# Side-chain replacements in a nanobody against an AbiEii/AbiGii family protein

The target is a nucleotidyl transferase AbiEii/AbiGii toxin family protein from Streptomycetaceae.

Target sequence, possibly a single domain: MIGTKVRALADRGTVRDLIDVQAASRHRSTADLESLGRRRAQDEFSLEDLRDRLIGADWYEDEDYTAYGLTSRQIEELKAWALEWAEDLGARIHDENA

Starting nanobody, numbered sequentially along the chain: EVQLVESGGGLVEAGGSLRLSCVASGLTRSPLGMAWFRQVPGQEREFVSHITRIRGYTYYADSVKGRFTISRDNAKNAMYLQMNELKPDDTAVYYCAADNRGYLYYGSPKYVQFWGQGTQVTVSS

The predicted pose of the binder on its target:
Amino acid sequence: MIGTKVRALADRGTVRDLIDVQAASRHRSTADLESLGRRRAQDEFSLEDLRDRLIGADWYEDEDYTAYGLTSRQIEELKAWALEWAEDLGARIHDENA
Amino acid sequence: EVQLVESGGGLVEAGGSLRLSCVASGLTRSPLGMAWFRQVPGQEREFVSHITRIRGYTYYADSVKGRFTISRDNAKNAMYLQMNELKPDDTAVYYCAADNRGYLYYGSPKYVQFWGQGTQVTVSS
Repeated sequence: MIGTKVRALADRGTVRDLIDVQAASRHRSTADLESLGRRRAQDEFSLEDLRDRLIGADWYEDEDYTAYGLTSRQIEELKAWALEWAEDLGARIHDENA
Repeated sequence: EVQLVESGGGLVEAGGSLRLSCVASGLTRSPLGMAWFRQVPGQEREFVSHITRIRGYTYYADSVKGRFTISRDNAKNAMYLQMNELKPDDTAVYYCAADNRGYLYYGSPKYVQFWGQGTQVTVSS
């Protein structure tokens, strides 16, 4: 179930996908989430795709999040969480290609 | 309208130091990526350094690693480049660069969304 949510985030990156994976992250490391998403993929699971979708959290309007009942503080927390993970992935991808 | 304004360029002797600044205006939020590029006349813009918004991860071209230090102040929408142990080969126009897609860590000018006007750095031998 969690791996399916991580895969959905990597494939689509909707507000719902972000909220669902953030909730799952409270009990799992990002490395665990990445591994769980990889186990669910029939095709190659791409960390670059996941990174791109996480960056997408910053592009949604606040109203897109408040539609799901998030407060301004929760939106800021979600965006910070997503962008921290995206930057960590970017550093890892850069090191692999260097 | 987005504007990036560089300052701090000038003439310095080899072995000297300079500190460049870049201030961004007209943005609704701090850029995801900020970077420095440089250009010698007749050549393409060359990646110098990049810093990310949240974690502050830094990236450097091999030619400047250990001598240059990038930093940013998100509250001021500002970025800095501390340039130590300057060499004549560092002579160039230095450009502030930014993007909101998070691709500047690739080090290519093609990912830059916003460019500054540039500031001249000249290192005399």

All structures and binding effects described here, however plausible, are computed rather than measured.

## Round 1: Y57R

Y57R leaves the binder a far weaker one in prediction. The binder's Tyr57, in CDR2, lies against target Glu87, Asp88 and Ala91 and hydrogen-bonds to Asp88. Arginine might seem suited to these acids, yet the variant has no reliable binding mode, suggesting that charge cannot substitute for the ring's fit. The starting design remains the parent sequence.

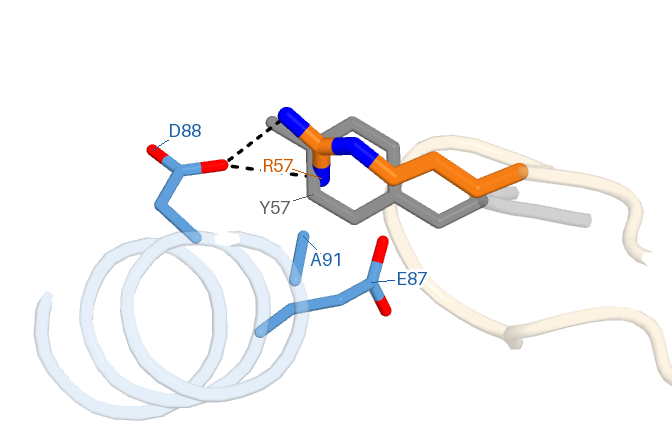
Y57R near target Glu87, Asp88 and Ala91, with the old side chain gray, the new one orange and target residues blue. The close-ups each come from a single predicted structure, whose polar contacts are dashed; only those that persist from model to model count as bonds in the text.

## Round 2: Y105R

With Y105R installed, the binder is predicted to be inferior. Its Tyr105, in CDR3, rests on target Arg51 and Gly90. Arginine gains a salt bridge to target Glu48 but leaves Gly90 and brings positive charge close to Arg51, while the binder's Asn100 loses its packing against target Trp59. Repulsion and lost packing plausibly outweigh the new ion pair, and the replacement is dropped.

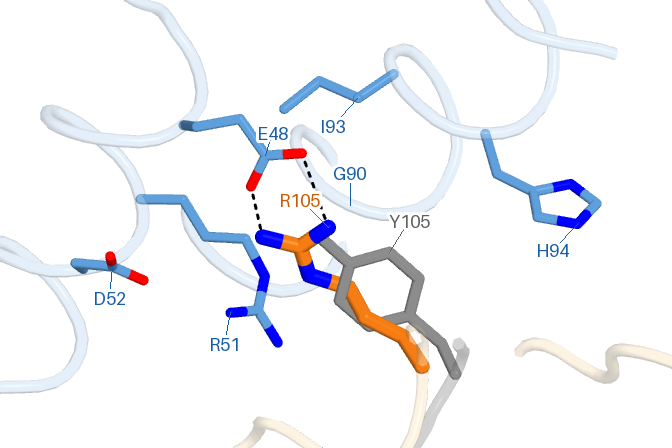
Y105R with target Glu48, Arg51, Asp52, Gly90, Ile93 and His94.

## Round 3: I54M, R55H and Y106E

For the I54M, R55H, Y106E variant, predicted binding deteriorates sharply. In the parent's CDR2, Ile54 and Arg55 both contact target Glu84 and Glu87, and Arg55 forms a salt bridge with Asp88. Tyr106, in CDR3, only grazes target Glu48. Histidine is shorter than arginine and mostly neutral, and glutamate could repel Glu48, but the variant docks too uncertainly to separate these effects. The parent sequence stands.

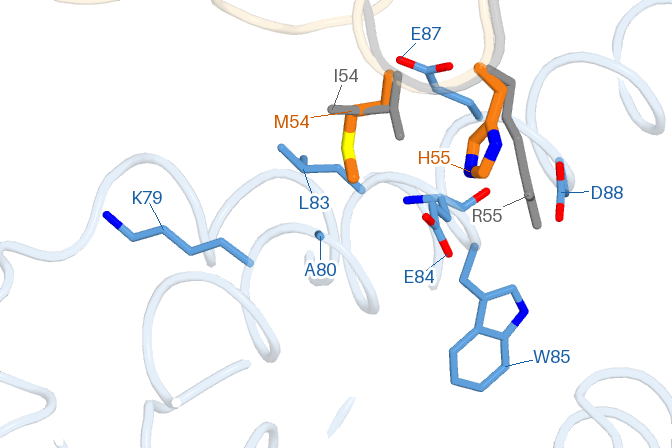
R55H and I54M, laid onto the parent's pose, with target Ala80, Leu83, Glu84, Glu87 and Asp88.

## Round 4: Y59Q

Y59Q leaves a binder that is expected to be much weaker. Its Tyr59, in CDR2, packs against target His94, whereas the glutamine variant finds no dependable orientation. A flexible amide probably cannot replace the broad ring surface offered to that histidine. Tyrosine stays.

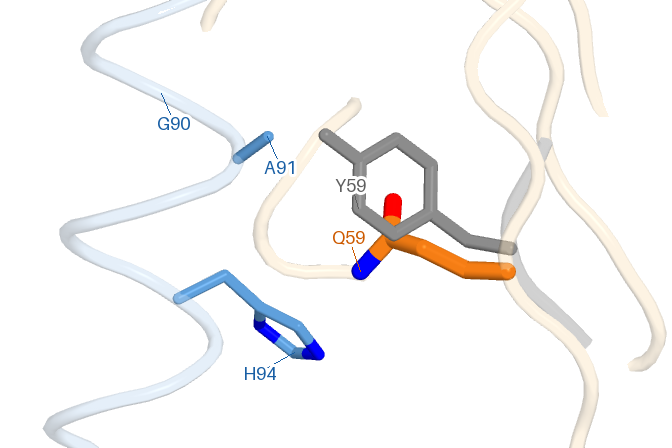
Y59Q with target Gly90, Ala91 and His94.

## Round 5: T52N, I54L and Y106I

With T52N, I54L and Y106I installed, the modelled binder is markedly inferior. The parent's Thr52, in CDR2, hydrogen-bonds to target Glu87, which also accepts a backbone hydrogen bond from binder Ile54; binder Tyr106 is peripheral. Altered side-chain shapes may disturb this grip on Glu87, although no credible complex emerges to show which replacement matters. None is retained.

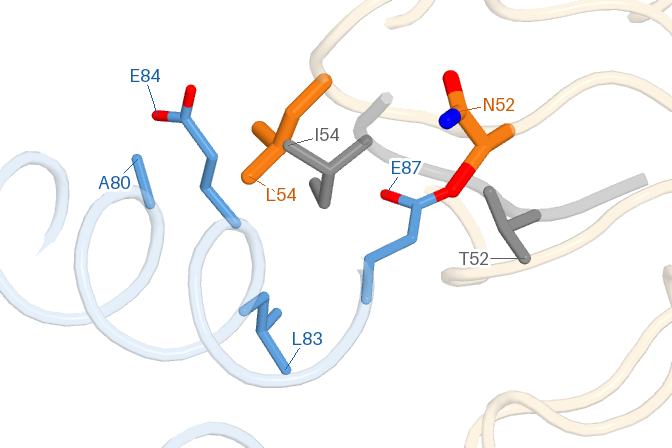
I54L and T52N with target Ala80, Leu83, Glu84 and Glu87.

## Round 6: Y105N

For the Y105N variant, binding to the target probably deteriorates. Asparagine gives up the tyrosine's contacts with target Arg51 and Gly90 and makes no lasting ones of its own. The binder's Asn100 again loses its packing against target Trp59. Since this replacement adds no charge, lost nonpolar surface is a likely cost shared with Y105R. The parent sequence is unchanged.

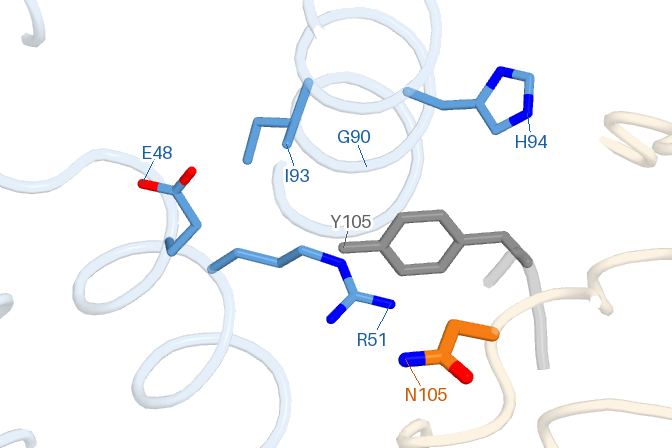
Y105N with target Glu48, Arg51, Gly90, Ile93 and His94.

## Round 7: N100W

N100W leaves the binder about equally good in prediction. Its Asn100, in CDR3, touches target Trp59 and shares a backbone hydrogen bond with it; tryptophan keeps only the packing. In CDR1, Arg29 gains a hydrogen bond to the target's Asp58 backbone and contact with Trp59, while binder Leu32 reaches target Ile55. Gains and losses appear to cancel, and the replacement is not adopted.

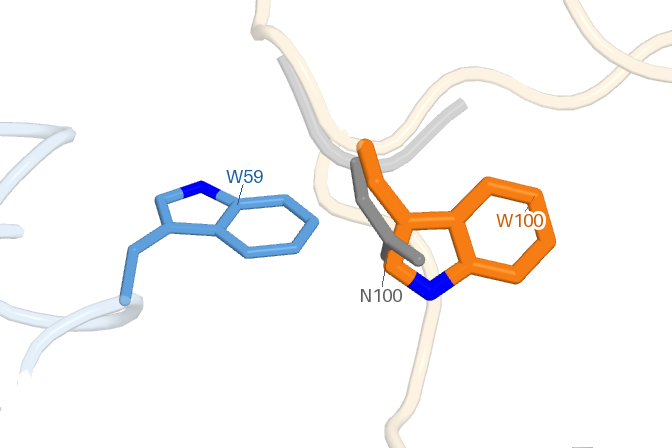
N100W with target Trp59.

## Round 8: I54H

With I54H installed, the binder is expected to prove superior. Histidine preserves the isoleucine's contacts with target Glu84 and Glu87, including the backbone hydrogen bond, extends to Ala80 and Leu83, and adds a hydrogen bond to Glu87. The binder's neighboring Arg55 also gains a salt bridge to Glu84. A flat ring that both packs and donates a hydrogen bond seems well matched to this partly nonpolar, partly acidic helical surface. The variant becomes the parent sequence.

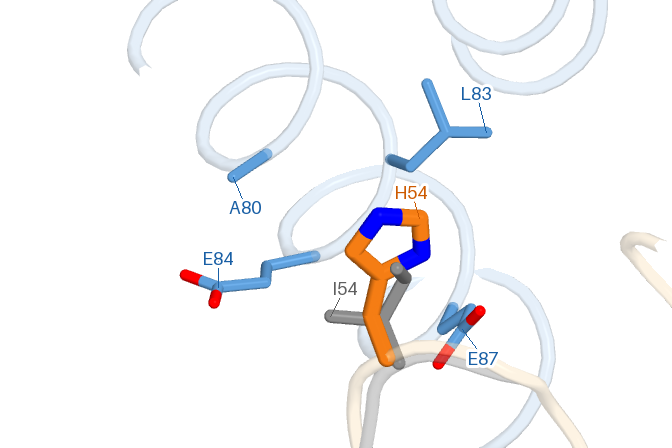
I54H with target Ala80, Leu83, Glu84 and Glu87.

## Round 9: Y57V, Y105T and Y106D

For the Y57V, Y105T, Y106D variant, computed binding deteriorates severely, and no convincing complex forms. Valine cannot reproduce the Tyr57 hydrogen bond to target Asp88, threonine offers less surface to target Arg51 and Gly90, and aspartate brings like charge toward target Glu48. Any of these could contribute. The I54H parent is kept.

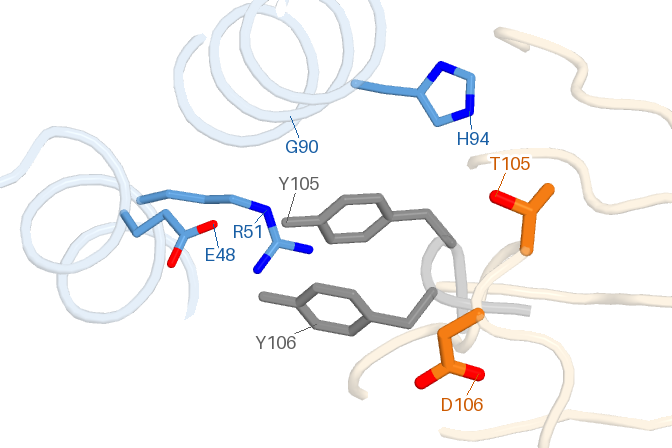
Y105T and Y106D, laid onto the parent's pose, with target Glu48, Arg51, Gly90 and His94.

## Round 10: S108D

S108D leaves predicted binding essentially as it was. Neither serine nor aspartate at this CDR3 position maintains contact with the target, which probably explains why the added charge is tolerated. The parent sequence keeps serine.

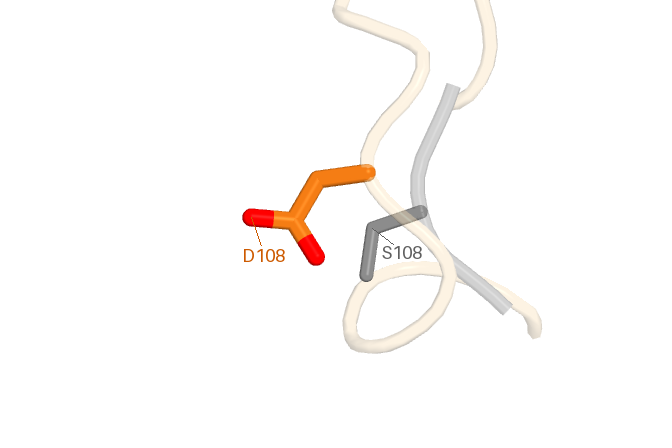
S108D, with no target residue close enough to be drawn.

## Round 11: Y57R

With Y57R installed on the I54H parent, the binder is again predicted to be far inferior. Tyr57 still spans target Glu87, Asp88 and Ala91 in the parent, and the variant cannot be placed reliably. The binder's His54 evidently does not compensate for losing the ring, so the replacement is discarded.

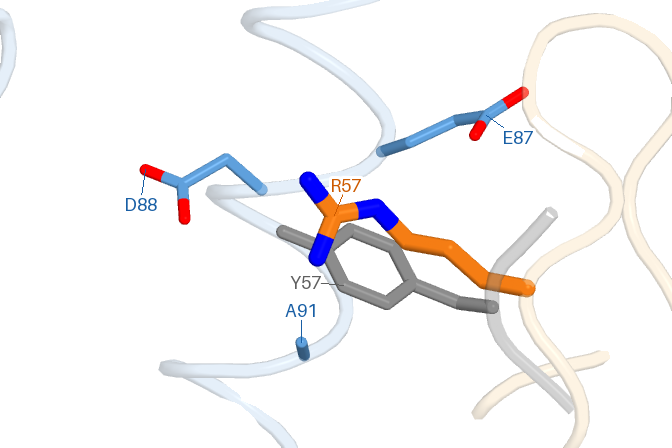
Y57R with target Glu87, Asp88 and Ala91.

## Round 12: R55I

For the R55I variant, expected binding deteriorates steeply. The binder's Arg55 forms salt bridges with target Glu84 and Asp88 and a backbone hydrogen bond with Glu87. Short, uncharged isoleucine cannot pair with these acids, and the complex becomes poorly defined. This isolated change points to a need for a long cationic side chain, and arginine stays.

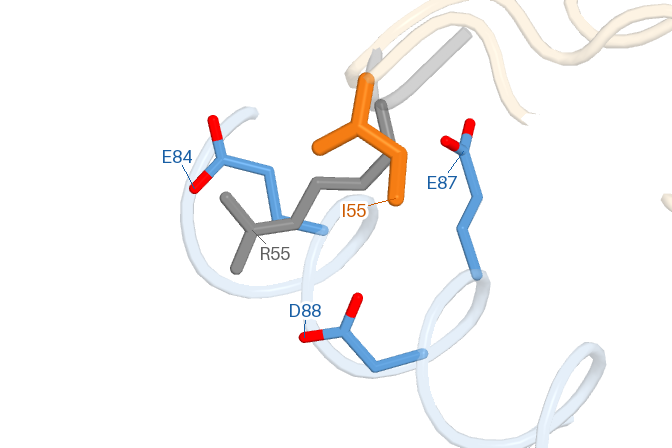
R55I, laid onto the parent's pose, with target Glu84, Glu87 and Asp88.

## Round 13: R53L, R55N and N100R

R53L, R55N and N100R together leave a far weaker binder in the model, with no settled orientation. In the parent, CDR2's Arg53 pairs with target Asp58 and hydrogen-bonds through the backbone to Glu87, while binder Asn100 has a backbone hydrogen bond with target Trp59. Losing the Arg55 salt bridges could alone explain the result, so the other replacements cannot be judged individually. The set is dropped.

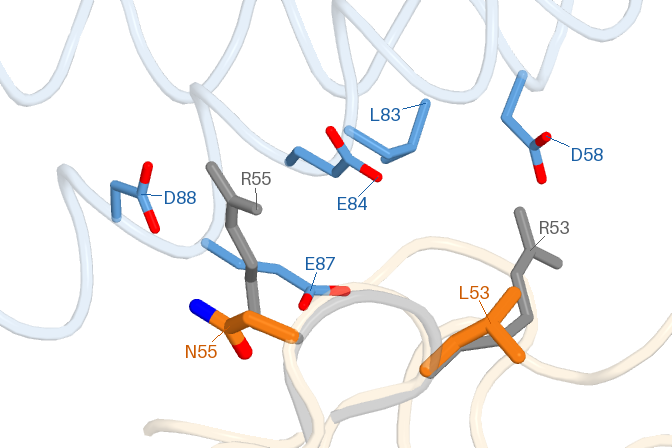
R55N and R53L, laid onto the parent's pose, with target Asp58, Leu83, Glu84, Glu87 and Asp88.

## Round 14: G56Y, Y59S and G102L

With G56Y, Y59S and G102L installed, the binder is computed to be greatly inferior, and its placement is uncertain. The parent's Gly56, in CDR2, brushes target Glu87, and Gly102, in CDR3, makes a backbone hydrogen bond with target Arg51. Bulky side chains may crowd or reshape these loops, but serine also removes the ring facing target His94, a loss already costly in round 4. The parent sequence stands.

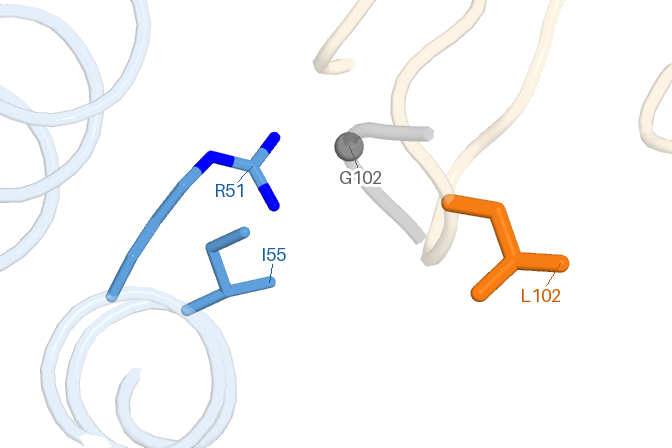
G102L, laid onto the parent's pose, with target Arg51 and Ile55.

## Round 15: Y57K

For the Y57K variant, binding probably deteriorates drastically. Like arginine, lysine yields no trustworthy complex despite the nearby target Glu87 and Asp88. The position appears to need tyrosine's combination of a flat ring and a hydroxyl for Asp88, so tyrosine is retained.

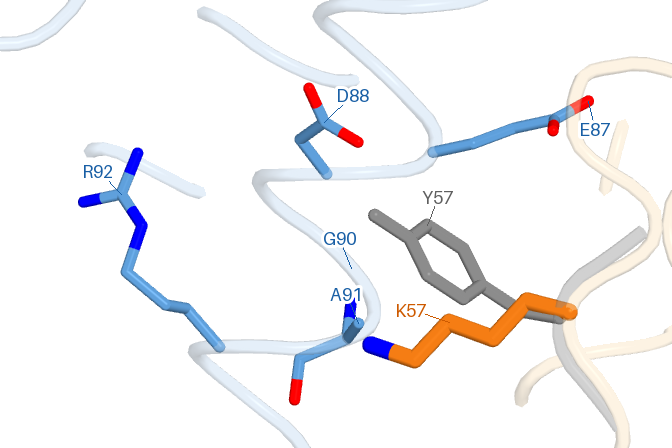
Y57K, laid onto the parent's pose, with target Glu87, Asp88, Gly90, Ala91 and Arg92.

## Round 16: R101Y, Y105I and S108D

R101Y, Y105I and S108D together leave the binder stronger in prediction. In CDR3, Tyr101 keeps the arginine's contact with target Trp59, now ring against ring. Ile105 leaves target Arg51, retains Gly90 and reaches His94, supplying nonpolar surface there that arginine, asparagine and threonine may not. Asp108 remains out of contact and made little difference alone, so the gain probably comes from Tyr101, Ile105 or both. All three are carried forward.

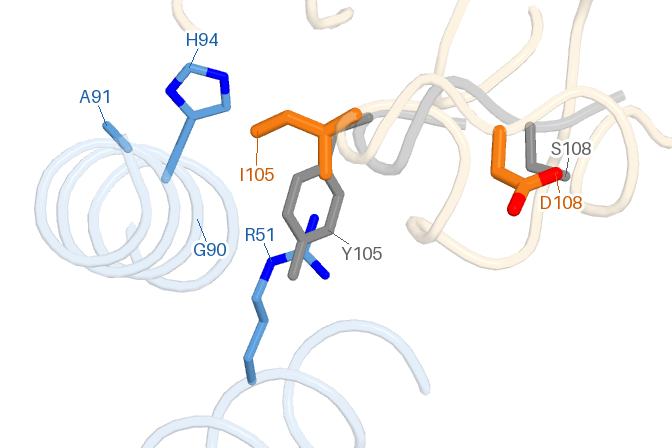
Y105I and S108D with target Arg51, Gly90, Ala91 and His94.

## The design with I54H, R101Y, Y105I and S108D

The round 16 variant is the best design overall, with a confidently modelled interface and far better predicted binding than the start.

Final sequence: EVQLVESGGGLVEAGGSLRLSCVASGLTRSPLGMAWFRQVPGQEREFVSHITRHRGYTYYADSVKGRFTISRDNAKNAMYLQMNELKPDDTAVYYCAADNYGYLIYGDPKYVQFWGQGTQVTVSS

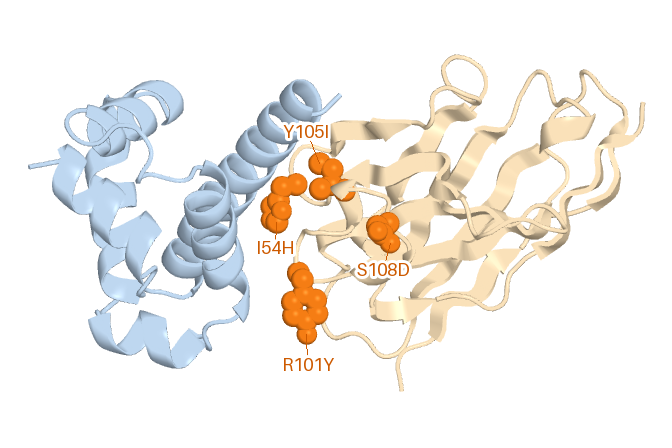
The whole final complex, with the target pale blue, the binder pale orange and side chains that differ from the start as orange spheres.

## What the target asks of a binder

The predictions favor a CDR2 fitted closely to the target's acidic helical face at Glu84, Glu87 and Asp88. On the binder, this means arginine at 55 for salt bridges, histidine at 54 for packing and hydrogen bonding, tyrosine at 57 against Asp88 and Ala91, and tyrosine at 59 against His94. Binder Thr52 and Arg53 also hold target Glu87, though neither is tested alone.

In CDR3, the favored combination places an aromatic ring at 101 against target Trp59 and a nonpolar side chain at 105 against Gly90 and His94. Binder Gly102 and Tyr103 engage target Arg51 and Asp52, while CDR1's Arg29 pairs with Asp58 and Leu32 covers Ile55 and Leu83. Binder position 100 tolerates tryptophan and 108 tolerates aspartate, neither with a clear benefit.

The predictions disfavor removing the charge at binder position 55, exchanging the rings at 57 or 59 for flexible polar side chains, and placing arginine or asparagine at 105. Although the site is acidic, added positive charge does not appear to make up for lost packing.